Scientist: The starting design is a 76-residue minibinder against small ribosomal subunit protein uS7m from Tylenchina.

Target: MMPPLMASLRSSISGIRMMSQTSVALAHHSRLKPEKITCMKSDESPVFYRDHVVDKLVRVILKDGKKEIARNAVYDALEIIKRRQYKQWAKAKEDEKSTIELNPFVVANTAIRNCRPLMKLQGVTRGAVTYQVPFPIEESEAEFRAMKMMREVCRQKAKHGETHLKDILATELLAASKNEGLTIQAKQELHKTCEANRAFAHYRG

Starting design: DDYDDEEDEEEAALFDELYNAADPSTPAGRMRRFLVRFKYLFNKAKRFVERRNLSPDEKRIVGIVAETYDAFVAAN

Modelled complex:
């Protein structure tokens, strides 16, 4: 008999076991120096600085097969984040400086992780009727939905203003990294819909 | 460290065995497959929570998923 999931979620002890050596290497890689990786030349790409989330975000933002435009928008947004965070860091009091994330890849990763929905509506058939019930989402699907939501939010903002996509994306990534912004609101609306449908599990005998 | 990866693979294999043992041609088997997949994905989400701070909304939603699982188990 499995223990109650809510109690297990609070303790979460088993999930903090020894990180694999691969995970430690990735964490070290993601903390590497503030070098010019985001502005790298096409013929001088530092292969070991590939970031899964950023690469996937480029593919999700891709429009009409114009990968270079999507890549430029994403990497320009990361540079804008880097500059904004450095300005904030430079103005901050000494005891506040450690709370300011300077690595734009970390900001983007945190933003997308925060936007990942935890569940969706899944159909389940009981008797002759199919009900929509809350169901946990697989990690890759959740990550894709987070990026898709952010893409749609940013595109809507671009249509209503004269602001470039790179500036809108930078602002949204920063807001999402703090659990704020329109993409986070979209996730919360999905979760509210899932909550509204939870009763279907209770109505069967 | 490699042992942690092996434990994840062992868990996936166990849930795959449970999933495949359920007969998808019957309603009971389909419900069993649904519950197995539900539990597996919820266990992975639980471990994922340890790597980030959940917002109040996310904490509430995780509770609803656990509640939903318990209701399905109780009804079946």

How does it sit?

Colleague: Its second and third helices form the interface. Binder Phe34, Phe38, Leu41, Val65, Thr68 and Phe72 cover a hydrophobic strand surface that includes target Met119, Val124, Pro134, Phe135 and Pro136. Binder Glu58 and Arg60 form salt bridges with target Lys187 and Glu195, respectively. All structures and binding effects here are computed, with none tested by experiment.

Scientist: Will the target be bound less tightly after E50A?

Colleague: No, equally tightly, by prediction. Neither glutamate nor alanine at this second-helix position keeps a steady target contact. The start remains our working design until a swap improves on it.

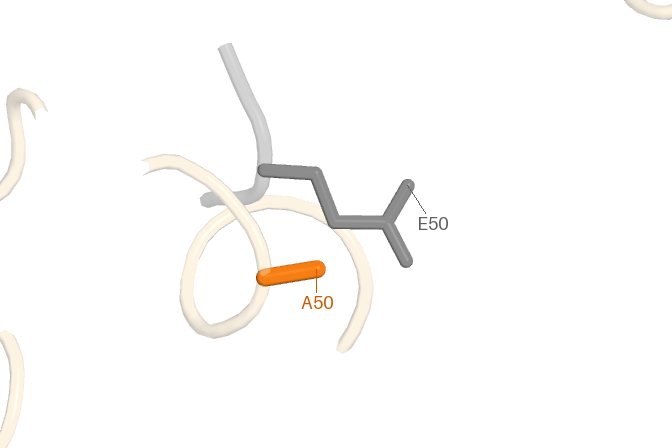
E50A is shown with the old side chain gray and the new one orange; target residues, blue in close-ups, are too distant to appear. Only one of the repeated predictions is pictured each time, with dashes for its possible hydrogen bonds; the text goes by what most predictions agree on, which may be fewer bonds.

Scientist: Is the D57N variant worth pursuing for binding?

Colleague: Not for binding, which is predicted to be unchanged. Binder Asp57, in the third helix, only grazes target Gln188 and His191, so little seems lost when asparagine lets go.

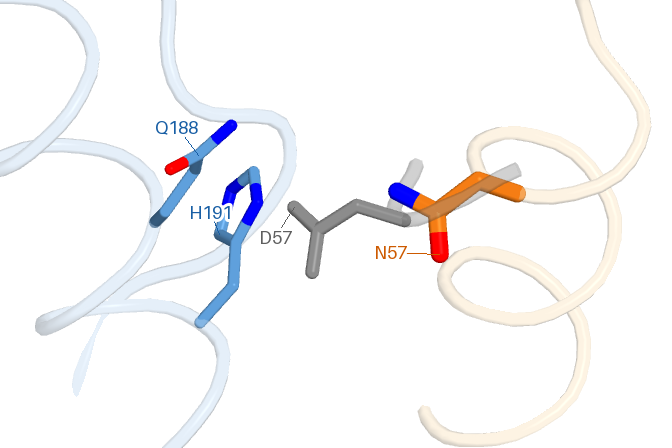
D57N is shown beside target Gln188 and His191.

Scientist: Is K39E a gain, a loss or neutral for binding?

Colleague: Neutral, as modelled. The charge reverses, but neither side chain at this second-helix site engages the target steadily.

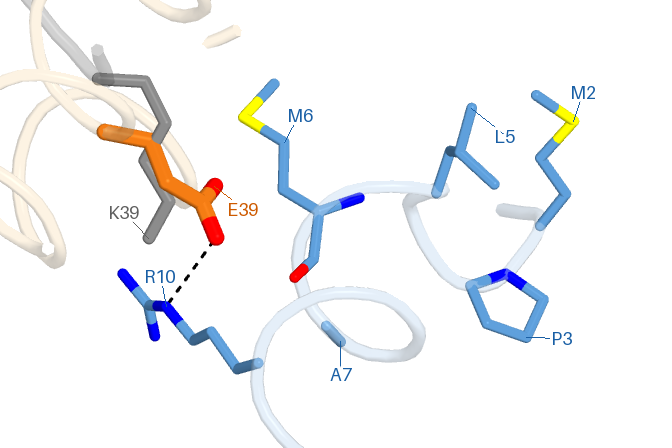
K39E is shown with target residues including Met2, Met6 and Arg10.

Scientist: Will E58V loosen the hold on the target?

Colleague: Yes, weaker binding is predicted. Binder Glu58, in the third helix, rests against target Leu118 and pairs with Lys187. Valine is shorter, uncharged and less suited to a helix, any of which might matter. The variant cannot be placed reliably, so its contacts are unknown.

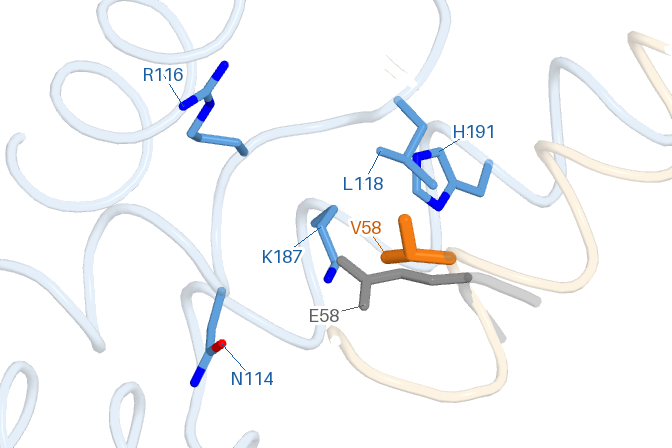
E58V is overlaid on the earlier pose near target Leu118 and Lys187.

Scientist: Is F34V worth pursuing?

Colleague: Not for predicted binding, which stays about level. Valine keeps this second-helix position against target Val124 and Phe135, and binder Thr68 picks up target Ala201 as the pose shifts. The aromatic ring appears dispensable.

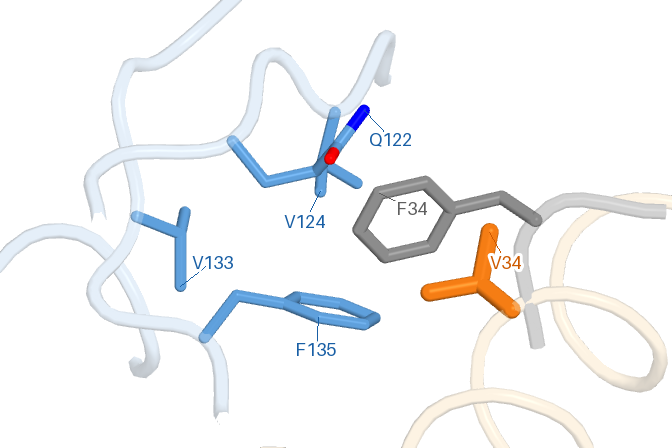
F34V is shown with target Val124 and Phe135.

Scientist: How would you label E58W?

Colleague: A predicted loss, with no dependable pose. Both a small and a large hydrophobic replacement fare worse, suggesting that glutamate's flexible, charged side chain suits the surroundings of target Leu118 and Lys187.

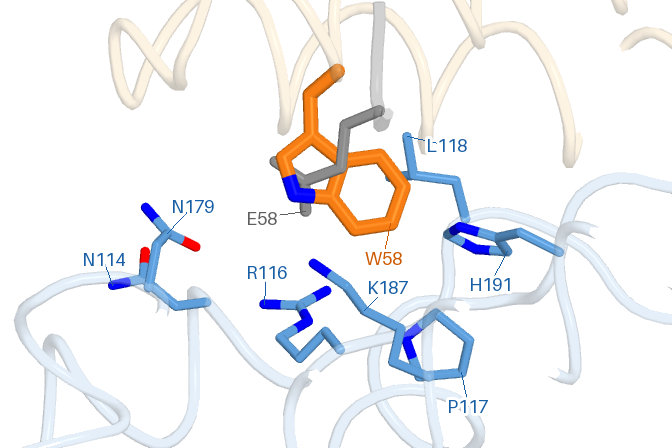
E58W is overlaid on the earlier pose near target Arg116, Leu118 and Lys187.

Scientist: Will the target be bound less tightly after I64D?

Colleague: Yes, less tightly, by prediction. Binder Ile64, in the third helix, lies against target Glu195 and Arg198, whose side chains offer nonpolar stretches despite their charged tips. Aspartate may forfeit that packing and repel the glutamate, though the variant's placement is uncertain.

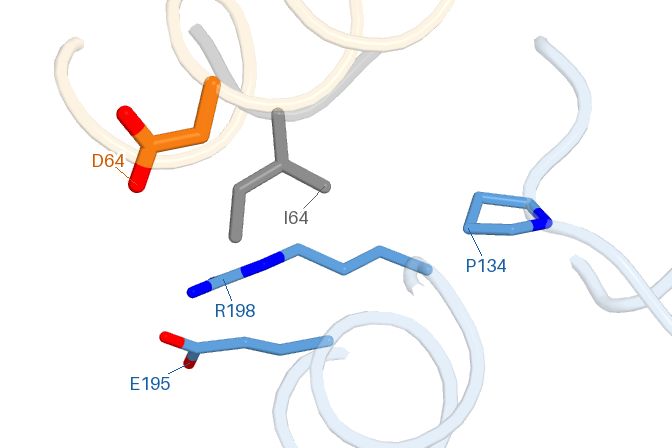
I64D is overlaid on the earlier pose beside target Pro134, Glu195 and Arg198.

Scientist: Does L41R merit pursuing?

Colleague: Not for binding, which is computed to be similar. Arginine at this second-helix site keeps target Phe135 and Glu138, loses Pro136 and approaches the like-charged Lys120. Binder Phe42 and Ala45 now reach target Pro136, while binder Phe34 and Arg37 leave target Phe135, and binder Phe72 leaves target Ala201. These changes may roughly cancel.

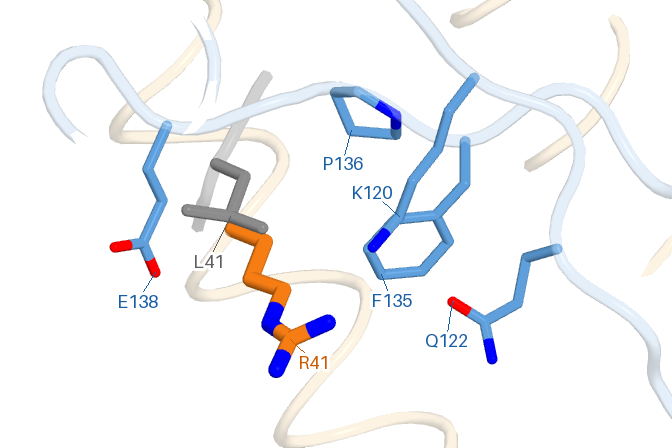
L41R is shown with target Lys120, Phe135, Pro136 and Glu138.

Scientist: Gain, loss or neutral for D1T?

Colleague: Neutral, by prediction. The binder's first residue sits in a loop, without a lasting target contact in either form.

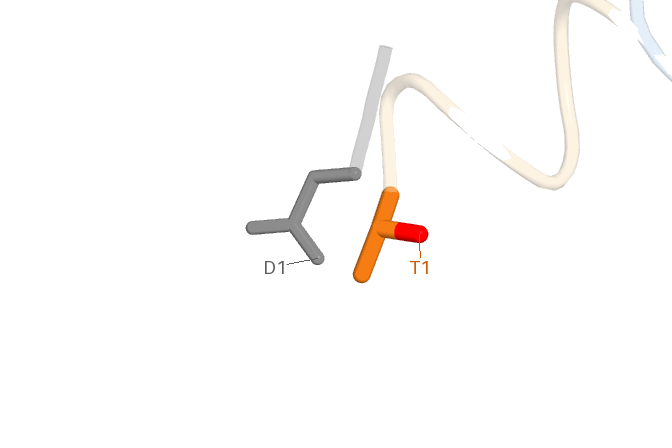
D1T is shown with no target residue close enough to draw.

Scientist: Will M31E weaken binding?

Colleague: Yes, that is the prediction. Binder Met31, in the second helix, only brushes target Val124 and Arg126, and the variant has no trustworthy pose. A charge may be unwelcome beside the hydrophobic patch, but such faint contacts don't explain the loss.

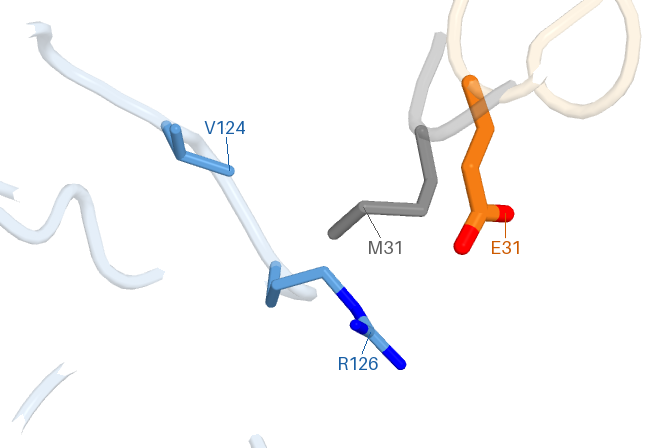
M31E is shown beside target Val124 and Arg126.

Scientist: Is the F34W variant worth pursuing?

Colleague: No, it is expected to bind worse, and its placement is unresolved. Phenylalanine and valine both fit against target Val124 and Phe135, so tryptophan may be too bulky for the space.

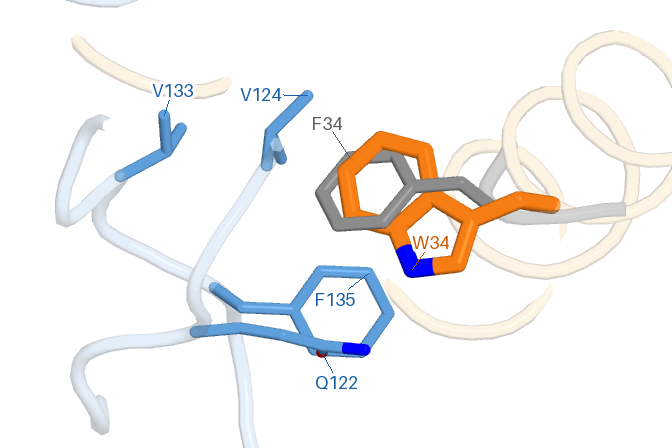
F34W is shown with target Gln122, Val124, Val133 and Phe135.

Scientist: Which label does V65L get?

Colleague: A large predicted gain. Binder Val65, in the third helix, touches target Met119 and Pro136. Leucine keeps both and reaches target Pro134 and Phe135, probably filling this hydrophobic surface better while also favoring the helix.

As the pose shifts, binder Ile64 meets target Pro134, and binder Arg52 is no longer close to the like-charged target Arg116. The gain comes despite binder Leu41 leaving target Phe135 and binder Glu58 losing its salt bridge, so that bridge alone may not explain the preference for glutamate. This becomes the working design.

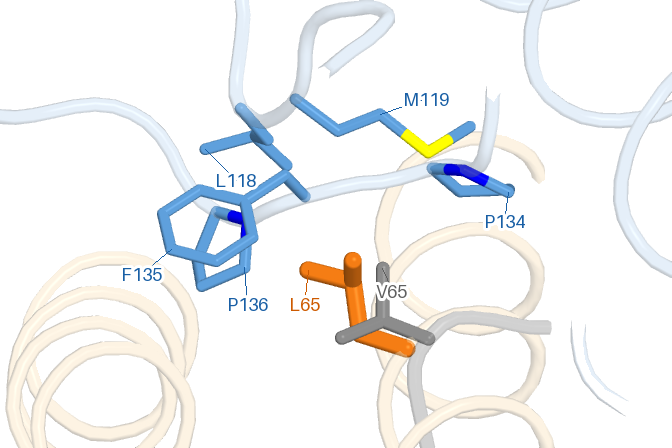
V65L is shown with target Met119, Pro134, Phe135 and Pro136.

Scientist: Will adding E10D make binding less tight?

Colleague: No, about equally tight, as modelled. Neither acid at this first-helix position holds the target steadily. Binder Phe34 gains a contact with target Gln122, without evident benefit.

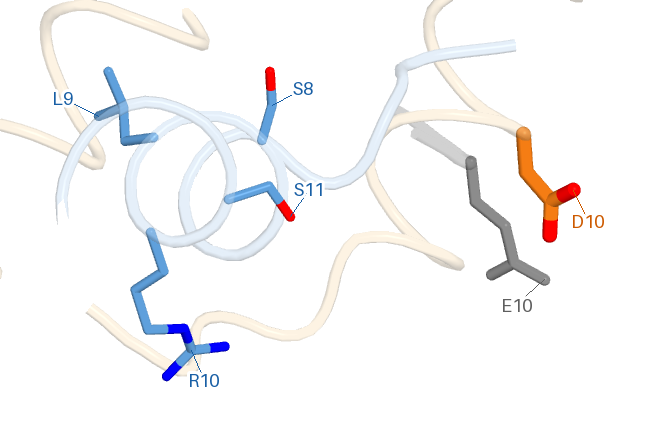
E10D is shown near target Ser8, Leu9, Arg10 and Ser11.

Scientist: Is E11Y worth taking further?

Colleague: Not for binding; the prediction is about the same. Binder Glu11, in the first helix, has no steady partner, whereas tyrosine meets target Leu5 and Leu9 in a different pose. New contacts need not bring improvement, and the swap is left out.

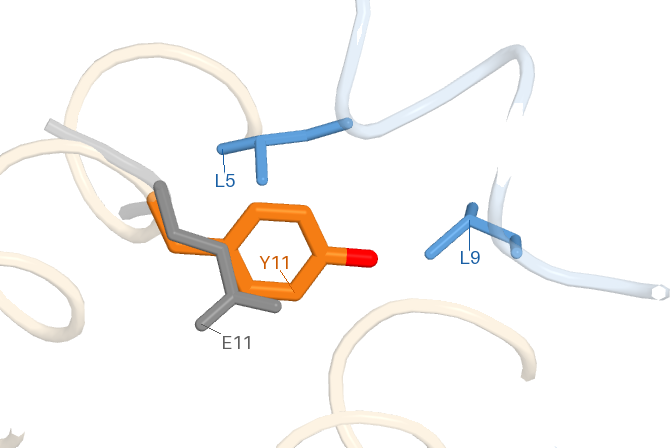
E11Y is shown with target Leu5 and Leu9.

Scientist: Is I61M a gain, a loss or neutral?

Colleague: A predicted gain. Binder Ile61, in the third helix, sits against target Leu118, Met119 and His191. Methionine keeps only Met119 and His191, and binder Ile64 loses target Pro134. A flexible, unbranched chain may settle more comfortably here, though the contacts alone don't explain it. I61M joins V65L in the working design.

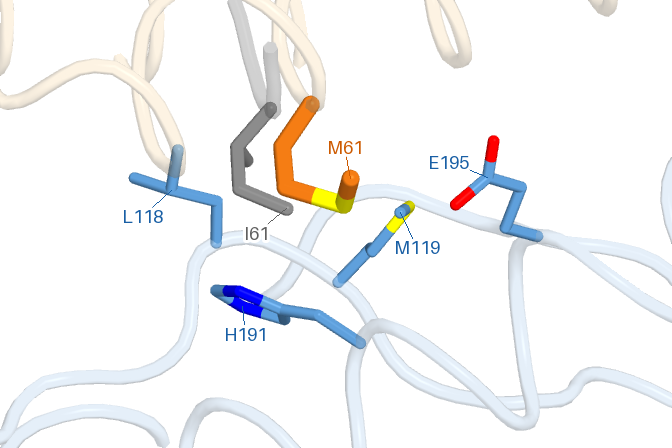
I61M is shown with target Leu118, Met119 and His191.

Scientist: Will the target be held less tightly after E67K?

Colleague: No, about as tightly, by prediction. Binder Glu67, in the third helix, forms a salt bridge with target Arg198, while lysine finds no steady partner. That bridge seems to contribute little, perhaps because water competes for the charges. The working design keeps glutamate.

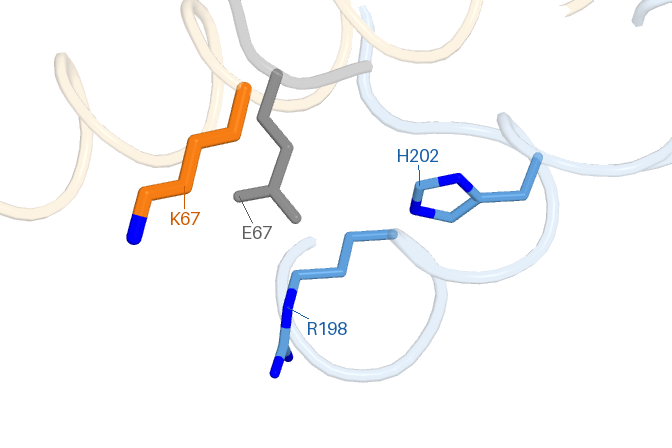
E67K is shown beside target Arg198 and His202.

Scientist: Is R52Y worth pursuing for binding?

Colleague: Yes, it is predicted to bind better. Binder Arg52, in the second helix, lies against target Arg113 and hydrogen-bonds to Asn114. Tyrosine gives up that bond but stays against the arginine. A neutral aromatic ring plausibly suits this neighbor better than another positive charge. The working design takes this swap.

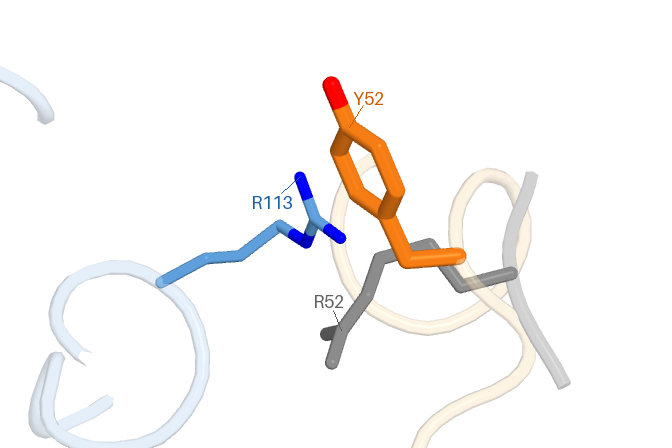
R52Y is shown beside target Arg113.

Scientist: How would you label D5E?

Colleague: Neutral, as computed. This first-helix swap lengthens an acidic side chain that has no steady target contact before or after, and it is not kept.

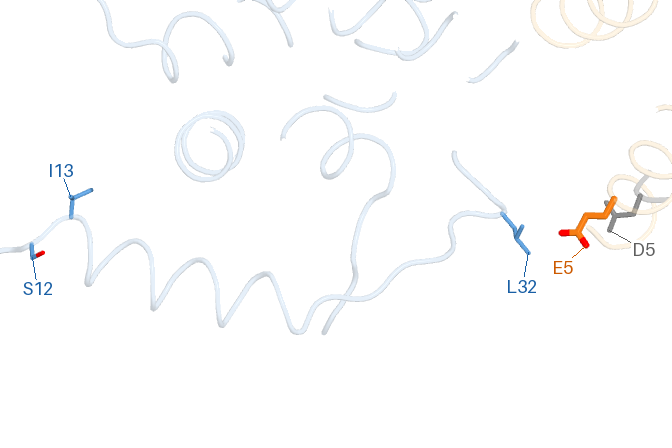
D5E is shown near target Ser12, Ile13 and Leu32.

Scientist: Which design is best overall?

Colleague: The one carrying V65L, I61M and R52Y. Its predicted binding is far better than the start's, and its interface is modelled with confidence.

Final design: DDYDDEEDEEEAALFDELYNAADPSTPAGRMRRFLVRFKYLFNKAKRFVERYNLSPDEKRMVGILAETYDAFVAAN

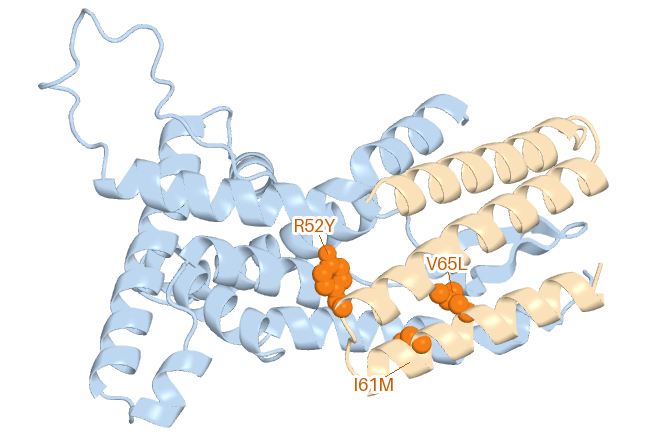
The final complex shows the target in pale blue and the binder in pale orange, with the side chains from R52Y, I61M and V65L as orange spheres.

Scientist: So what does this target want from a binder?

Colleague: The predictions favor well-fitted hydrophobic side chains over its strands, above all binder Leu65 against target Met119 and Pro134 through Pro136. They also favor flexible binder Met61 beside target Met119 and His191, and aromatic binder Tyr52 against target Arg113. Binder Phe38, Phe48 and Phe72 add nonpolar contacts, though no swap tests them.

On the binder, they favor keeping isoleucine at 64, methionine at 31, phenylalanine or valine at 34, and glutamate at 58, which pairs with target Lys187 again in the final design. They argue against aspartate at 64, glutamate at 31, tryptophan's bulk at 34, and hydrophobic valine or tryptophan at 58. Swaps at positions with no target contact to begin with offer little predicted benefit.